The surface this nanobody covered was mostly helical, with a stretch of leucine, valine, methionine and phenylalanine side chains bordered by aspartates, an arginine and short loops. It belonged to a TrmB family transcriptional regulator from Gammaproteobacteria. All structures and binding outcomes here were computed, and none was measured.

Target sequence: MSSPLNNLNSLNLGDLEVAILDQLWREKSATVKTVYSCMRADYGHSTANTIQSAMERLFRKGLLARTKQGHAYSYTPKVSREALVASFMTGMIQRFGSDPATSLSAFVDSNGLDEEALLTINQLIEERRSQGESK

Starting nanobody: QVQLQESGGGLVQAGGSLRLSCAASGNISYILWMGWYRQAPGKEREFVAGIHGGSTNYADSVKGRFTISRDNAKNTVYLQMNSLKPEDTAVYYCAALHVLRRRVYWGQGTQVTVSS

Predicted structure:
């Protein structure tokens, strides 16, 4: 039977979502405005609306909690970095039924035929799973 | 962004040895699996070796001859290739898996040529 973390291991995260999680794991909590300000130094092509949408997706995925502070939400991580990584690793091992290195190599084999096309397809599928099914 | 830089390829006589290196740079915190693939002319890219933590695995064709290892302090994976055969001639690619993105990053490849 699946553990509580198995639902998390079916999630795909985009580059921006990972960056936001990294920021929140460092800061413990933040509003959209604070994340946007910090991310401009490192990730300057994203708009505030793009950051807000990504944080809302992370909330809907169960990775962030939020509380209202005046006119804005303050977001906090619901899962530690370590727990999320462990959930993804457990999912890969369960899917391929082998030791960690062999299971991860099997995942890479399935995606290795056309690197650029596979990366593009994975990105589009990931975006549709996180946005289309939720919207 | 993750970038992988291979080095150590070249021309070697059969029975010889080479050591390939692949240095990872950029946003590497979630690069937990690294490995080597190879592609000979006219063939599909094939798995050679992979490593995650202390766990390793190898293609049958290289077991006992090739050893993968990783230096976490340098963010570098190595492939020690011994008892090389002409059949090992290929472009060798480093691969890294970002586990949160479920995205594979590839190096540009390094040529290994084994003459008989």
């Amino acid at each position: 039977m699946s553990s509580p973390l198995n639902n998390l291991n079916s999630l795909n995260l985009g580059d921006l979502e990972v960056a936001i999680l990294d920021q929140l794991w460092r800061e413990k909590s933040a509003t959209v405005k604070t994340v946007y300000s910090c991310m401009r130094a490192d990730y300057g092509h994203s708009t505030a609306n793009t950051i807000q949408s990504a944080m809302e997706r992370l909330f809907r995925k169960g990775l962030l909690a939020r509380t209202k502070q005046g006119h804005a939400y303050s977001y906090t991580p619901k899962v530690s970095r370590e727990a999320l990584v462990a959930s993804f690793m457990t999912g890969m091992i369960q899917r391929f039924g082998s030791d960690p290195a062999t299971s991860l190599s099997a995942f890479v084999d399935s995606n290795g035929l056309d690197e650029e096309a596979l990366l593009t397809i994975n990105q589009l599928i990931e975006e549709r799973r996180s946005q289309g099914e939720s919207k | 962004q993750v970038q992988l830089q291979e080095s150590g390829g070249g021309l070697v006589q059969a029975g010889g040895s080479l050591r390939l290196s692949c240095a990872a740079s950029g946003n590497i915190s979630y690069i937990l699996w690294m490995g080597w693939y190879r592609q000979a002319p006219g063939k599909e890219r094939e798995f050679v070796a992979g490593i995650h933590g202390g766990s390793t695995n190898y293609a049958d064709s290289v077991k006992g001859r090739f050893t993968i290892s990783r230096d976490n302090a340098k963010n570098t994976v190595y492939l020690q290739m011994n008892s090389l055969k002409p059949e090992d001639t290929a472009v060798y690619y480093c691969a890294a898996l970002h586990v949160l993105r479920r995205r594979v990053y590839w190096g540009q490849g390094t040529q290994v040529t084994v003459s008989s």

Residues are numbered sequentially along each chain, not by an antibody scheme. At each step a script made one or more swaps in the template, meaning the best design up to that point.

Step 1 was L100Y/R103V, both in CDR3. Leu100 lay against the target's Val18, Leu84, Val85 and Phe88, while Arg103 had no consistent partner. The pair ranked far worse than the template and was dropped. The model could not place the variant reliably, so there were no new contacts to interpret and neither swap could be singled out.

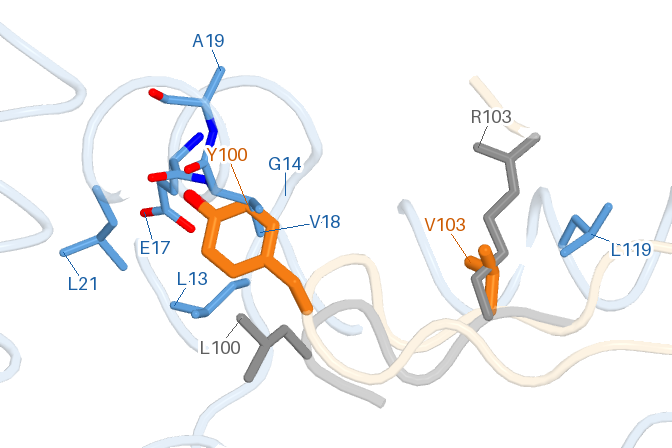
L100Y/R103V overlaid on the template's pose near target Leu13, Val18 and Leu21, with old side chains in gray, new ones in orange and target residues in blue. The close-ups each come from a single predicted structure, whose polar contacts are dashed; the text goes by what most predictions agree on, which may be fewer bonds.

Step 2, L100W, changed only that leucine in its hydrophobic patch. Predicted affinity fell. The tryptophan kept target Val18, Leu84 and Val85 and reached Leu13, but lost Phe88, and the binder's Val99, Arg101 and Arg102 also gave up some packing. The indole was probably too bulky to fit without displacing the loop around it.

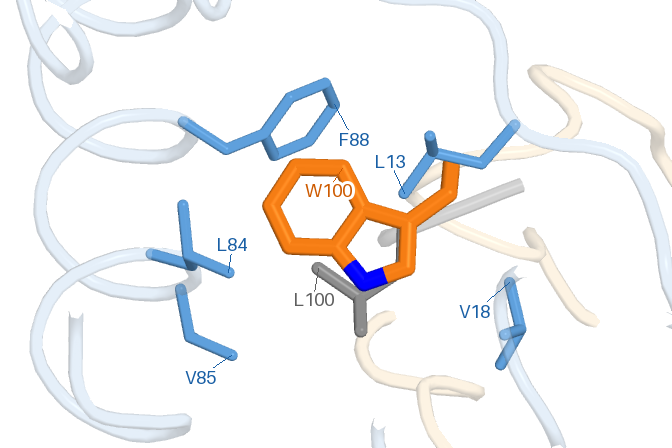
L100W among target Leu13, Val18, Leu84, Val85 and Phe88.

In step 3, H98W/R103F put large aromatics into CDR3, where His98 had touched target Val18 and Arg103 had made no lasting contact. This came out far behind in the prediction, with no dependable binding geometry. Crowding or a change in loop shape was possible, but the contacts could not settle it.

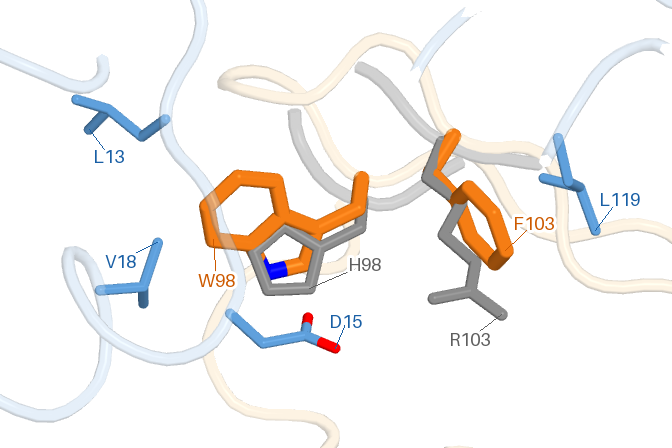
H98W/R103F superimposed on the template's pose, with target Leu13, Asp15, Val18 and Leu119.

Step 4 combined L32P/L100I/R102L/R103I. Beyond the positions already described, Leu32 in CDR1 rested on target Met89, and Arg102 hydrogen-bonded to the backbone of target Asn9 while lying along Met92 and Phe107. The variant scored far below the template and had no clear docking position. Proline and beta-branched residues restrict a backbone, so the loops may have been distorted, though no single swap could be blamed.

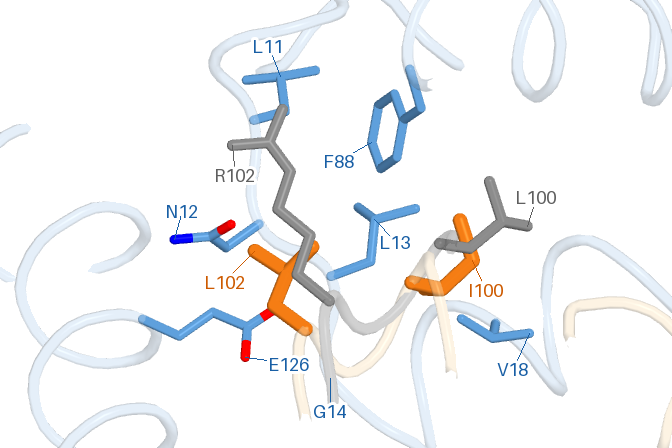
The R102L and L100I swaps overlaid on the template's pose near target Leu11, Leu13, Val18 and Phe88.

Step 5, R102D, reversed the charge of an arginine that, besides touching target Asn9, Met92 and Phe107, sat near the target's positively charged Arg95. The swap was expected to reduce affinity. Asp102 retained only Phe107, and although binder Val104 picked up target Leu113, the loop lost contacts with target Gly14, Phe88 and Met89. Arginine's reach and hydrogen bonding apparently outweighed any repulsion from the nearby charge.

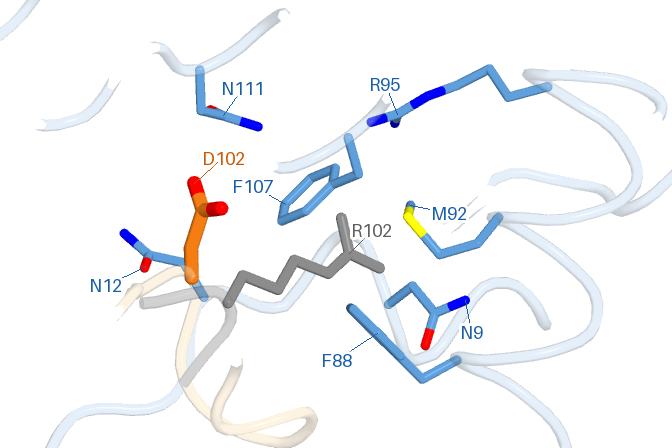
R102D with target Asn9, Met92, Arg95 and Phe107.

Step 6 tried V104D at a CDR3 valine that leaned on target Val108. Predicted affinity dropped sharply, and no trustworthy complex emerged. Val108 was also surrounded by the binder's Trp33, Tyr37, Leu97 and Trp106, so the likely cost was stripping water from a carboxylate to fit it into a nonpolar cluster.

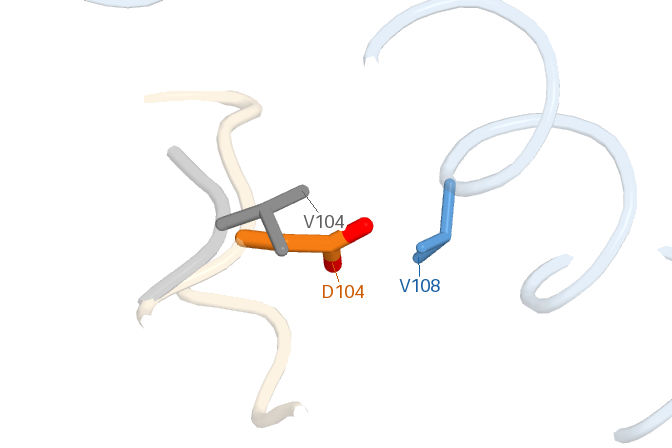
V104D superimposed on the template's pose beside target Val108.

Step 7 was R101Y/R102E. Arg101 had covered target Gly14, Asp15 and Val18 and formed a salt bridge with Asp15, while Arg102 had met Asn9, Met92 and Phe107. The variant ranked worse. Tyr101 kept its neighbors, added target Leu13 and hydrogen-bonded to Asp15, whereas Glu102 shifted to target Ser10 and Leu11. Binder Leu100 gained a backbone hydrogen bond to Leu13 but left Val85 and Phe88, suggesting that the loop had slid away from the hydrophobic patch.

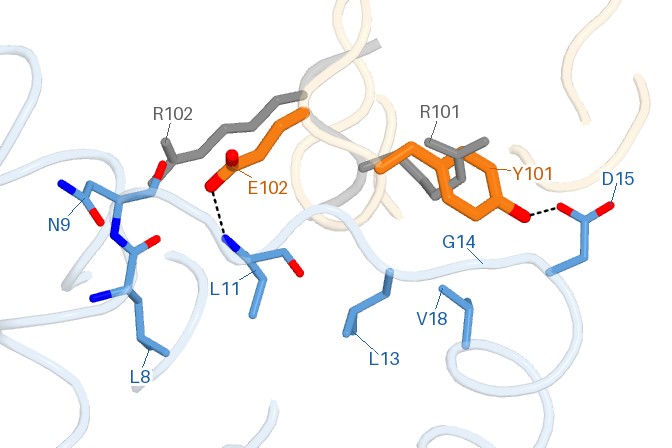
R101Y/R102E alongside target Leu11, Leu13, Gly14, Asp15 and Val18.

Step 8 moved to CDR2 with N57L. The asparagine had sat against target Ala101 and Thr102 and hydrogen-bonded to Ser105. Leucine came out behind in the prediction. It touched only Thr102, and elsewhere the binder lost packing against target Met89 and Phe88. This polar edge seemed to suit a side chain that could supply the hydrogen bond.

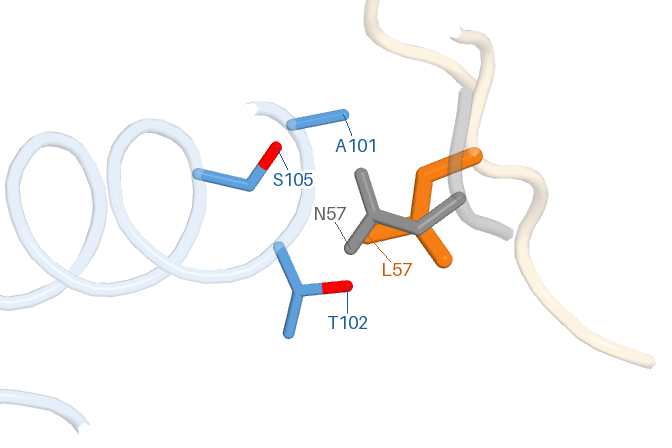
N57L next to target Ala101, Thr102 and Ser105.

Step 9 made L32H/L100I/R102N/Y105F. Leu32 had contacted target Met89, Leu100 the patch around Val85, and Arg102 the area of Asn9 and Phe107, while Tyr105 only grazed Asp15. The combination ranked far worse, and its placement was too uncertain to read. It shared L100I with step 4, but that swap was never tested alone.

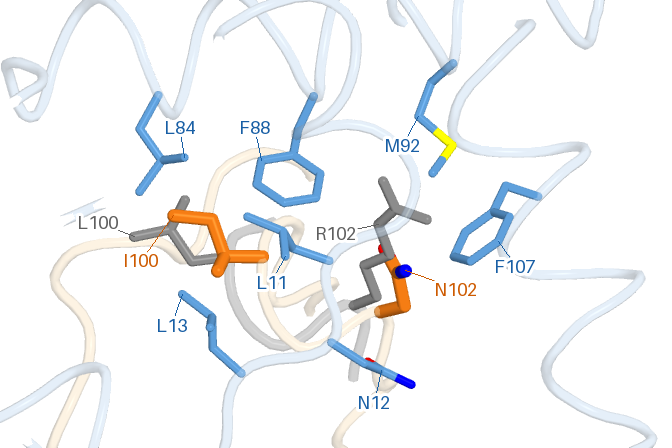
The R102N and L100I swaps with target Leu13, Leu84, Phe88, Met92 and Phe107.

Step 10, R103P, replaced the CDR3 arginine that had no stable partner on the target. Predicted affinity fell steeply, and the model found no convincing arrangement. Lost contacts did not explain this. Proline removes a backbone NH and limits backbone angles, so it may have disrupted the shape that presented the neighboring residues.

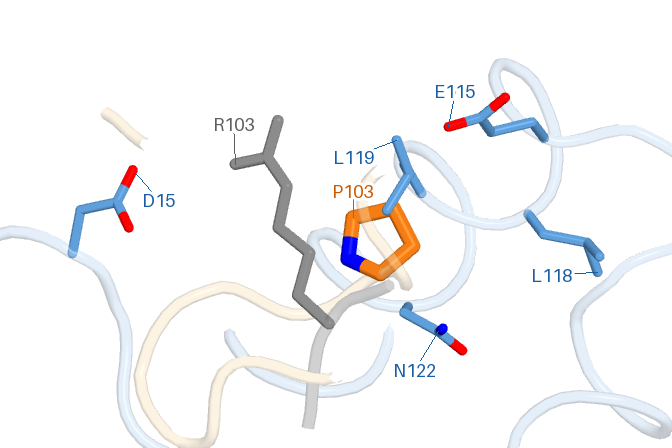
R103P overlaid on the template's pose near target Asp15, Glu115, Leu118 and Leu119.

Step 11, still on the starting sequence, was Y30H/L100T. Tyr30 in CDR1 lay across target Val18, Asp22, Arg81 and Val85, hydrogen-bonding to both charged residues, and Leu100 shared the same valines. The variant scored far below the template, without a reliable pose. Smaller, more polar side chains probably covered that shared surface poorly, though their separate effects were unknown.

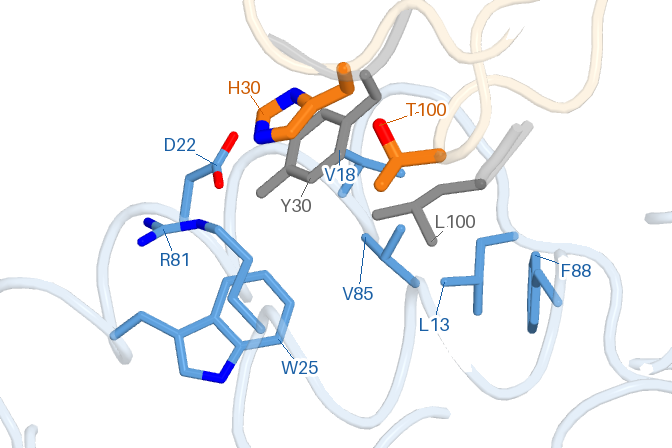
Y30H/L100T superimposed on the template's pose, with target Val18, Asp22, Arg81, Val85 and Phe88.

Step 12 was H52Y, at a CDR2 histidine nestled among target Met89, Pro100, Ala101 and Leu104. It ranked better and became the template. Tyr52 touched the same residues, so its larger, less polar ring plausibly filled the site more snugly. Nearby contacts also rearranged: target Phe88 passed from binder Leu100 to Leu97, and binder Leu32 and Val99 drew away from Met89.

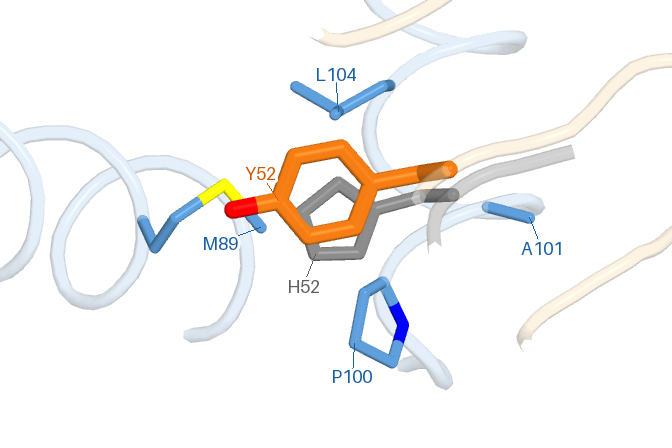
H52Y among target Met89, Pro100, Ala101 and Leu104.

Step 13 added Y30R/N57L/L97V/V104S to the Tyr52 template. Tyr30 had bridged target Asp22 and Arg81, and Asn57 had bonded to Ser105. Leu97 had contacted target Phe88, Leu104, Phe107 and Val108, and Val104 had met Val108 and Asn111. The set came out far behind in the prediction and could not be docked with confidence. N57L had already done poorly alone, and trimming the side chains around Val108 may have added to the loss.

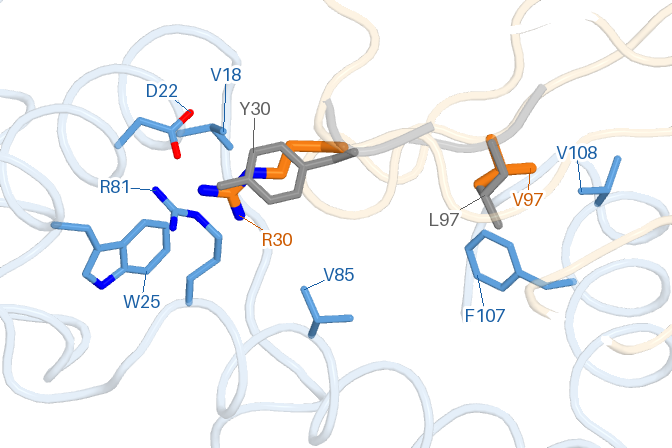
The L97V and Y30R swaps overlaid on the template's pose near target Asp22, Arg81, Phe107 and Val108.

Step 14, S29L, altered a CDR1 serine with no regular target contact. Predicted affinity was essentially unchanged, so the template stayed. Leu29 did reach target Arg81, but binder Leu97 lost Val108. The new contact at the rim was evidently worth little or was offset.

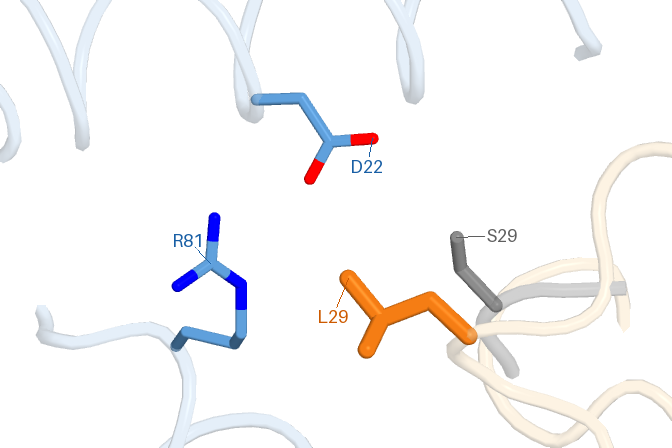
S29L beside target Asp22 and Arg81.

Step 15 used that swap again within S29L/V99A/R101L/R102F. In this template Val99 touched target Phe88, and Arg101 held its Asp15 salt bridge and a hydrogen bond to the Leu13 backbone. Arg102 bonded to the backbone of target Asn9 and Leu11 and lay against Phe88 and Phe107. The combination was expected to enhance affinity and was carried forward.

Leu29 just brushed target Asp22, Ala99 kept Phe88, and Leu101 still covered Gly14, Asp15 and Val18. Phe102 sat among target Phe88, Phe107, Leu118 and Ile121. Binder Arg103 took over the Asp15 salt bridge, which may have let position 101 become hydrophobic at little cost, although this step isolated none of the swaps.

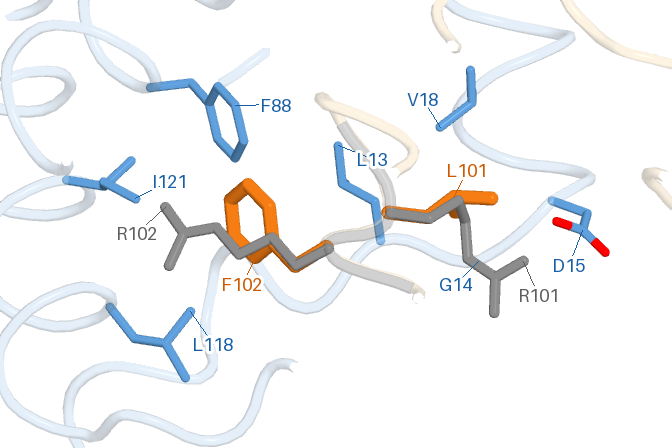
The R101L and R102F swaps with target Gly14, Asp15, Val18, Phe88, Leu118 and Ile121.

Step 16, A99V/F102R, restored the original residues where Ala99 had touched target Phe88 and Phe102 had occupied the nonpolar site around Phe107 and Leu118. Predicted affinity rose, and this became the template. Val99 contacted target Met89 and Met92. Arg102 hydrogen-bonded to target Asn12, Asn111 and the backbone of Asn9 and Leu11, while still lying on Phe88 and Phe107. That mix of polar and nonpolar contact may have helped, but the valine could also have contributed.

The net change since step 12 was now S29L/R101L. Because S29L alone had been neutral, R101L was the likelier source of that gain, possibly in cooperation with Leu29.

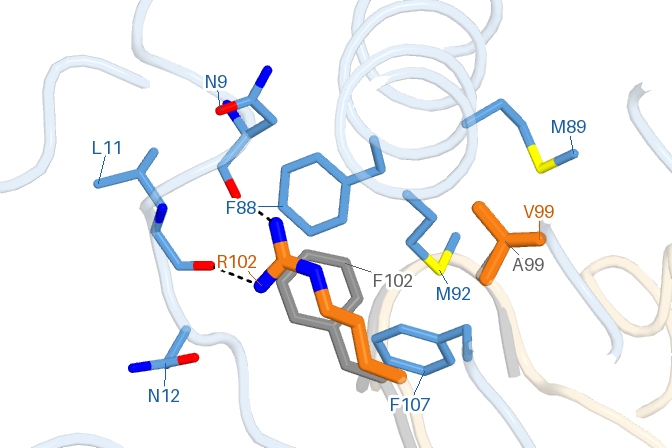
A99V/F102R with target Asn9, Leu11, Asn12, Phe88, Met89, Met92 and Phe107.

Step 17 was L100R, with the leucine once again set against target Val18, Leu84, Val85 and Phe88. It ranked far worse, leaving no credible bound structure. A long, charged side chain was presumably costly to bury among these hydrophobic residues.

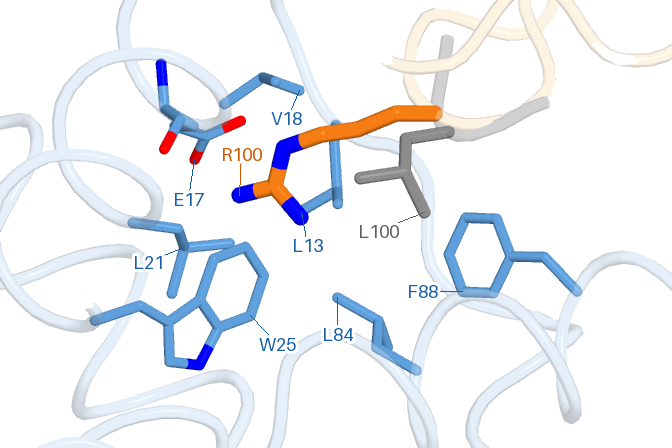
L100R superimposed on the template's pose near target Val18, Leu21, Trp25, Leu84 and Phe88.

Step 18 made Y30S/L32V in CDR1. Tyr30 still linked target Asp22 and Arg81 and covered Val18 and Val85, whereas Leu32 only skimmed Val85 and Met89. The pair scored below the template and was not kept. Val32 settled against target Met89, but Ser30 scarcely reached Arg81 and Val85 and lost the hydrogen bonds, and binder Leu100 came off Val18. Removing the tyrosine was the more plausible cause, though it was not tested separately.

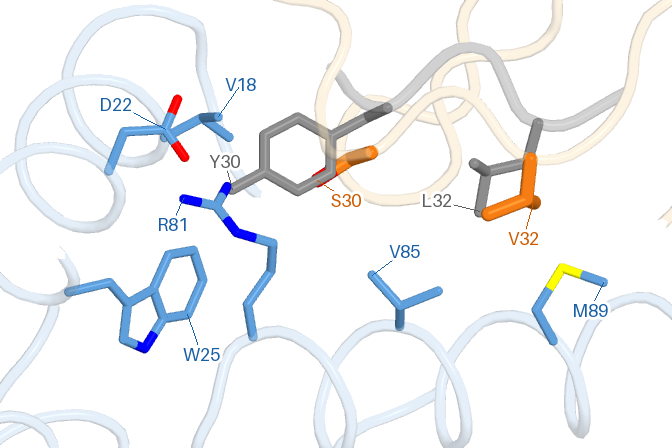
Y30S/L32V with target Val18, Asp22, Arg81, Val85 and Met89.

The best design overall was the template from step 16, which differed from the start by S29L/H52Y/R101L. It ranked far better than the starting nanobody, and its interface was predicted with confidence.

Its sequence: QVQLQESGGGLVQAGGSLRLSCAASGNILYILWMGWYRQAPGKEREFVAGIYGGSTNYADSVKGRFTISRDNAKNTVYLQMNSLKPEDTAVYYCAALHVLLRRVYWGQGTQVTVSS

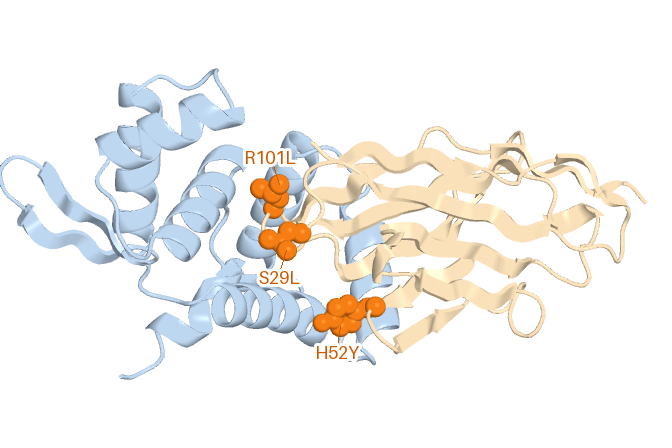
The whole final complex, with the target in pale blue, the binder in pale orange and the S29L/H52Y/R101L side chains as orange spheres.

For this target, the predictions favored a closely fitted hydrophobic center with specific polar contacts around it. Binder Leu100 suited the patch of target Val18, Leu84, Val85 and Phe88, and tyrosine at 52 outranked histidine against Met89, Pro100 and Leu104. The binder's Trp33, Tyr37, Leu97, Val104 and Trp106 enclosed target Val108, although the aromatics among them were never varied. Around the edge, the best design used Tyr30 to bridge target Asp22 and Arg81, Asn57 to bond to Ser105, and Arg102 to reach the backbone at Asn9 and Leu11. Leucine appeared to suit binder position 101, with Arg103 pairing with target Asp15.

The single swaps argued against tryptophan or arginine at binder position 100, aspartate at 102 or 104, leucine at 57 and proline at 103. Replacing Tyr30 also looked unfavorable in the predictions, though it was only ever changed together with other residues.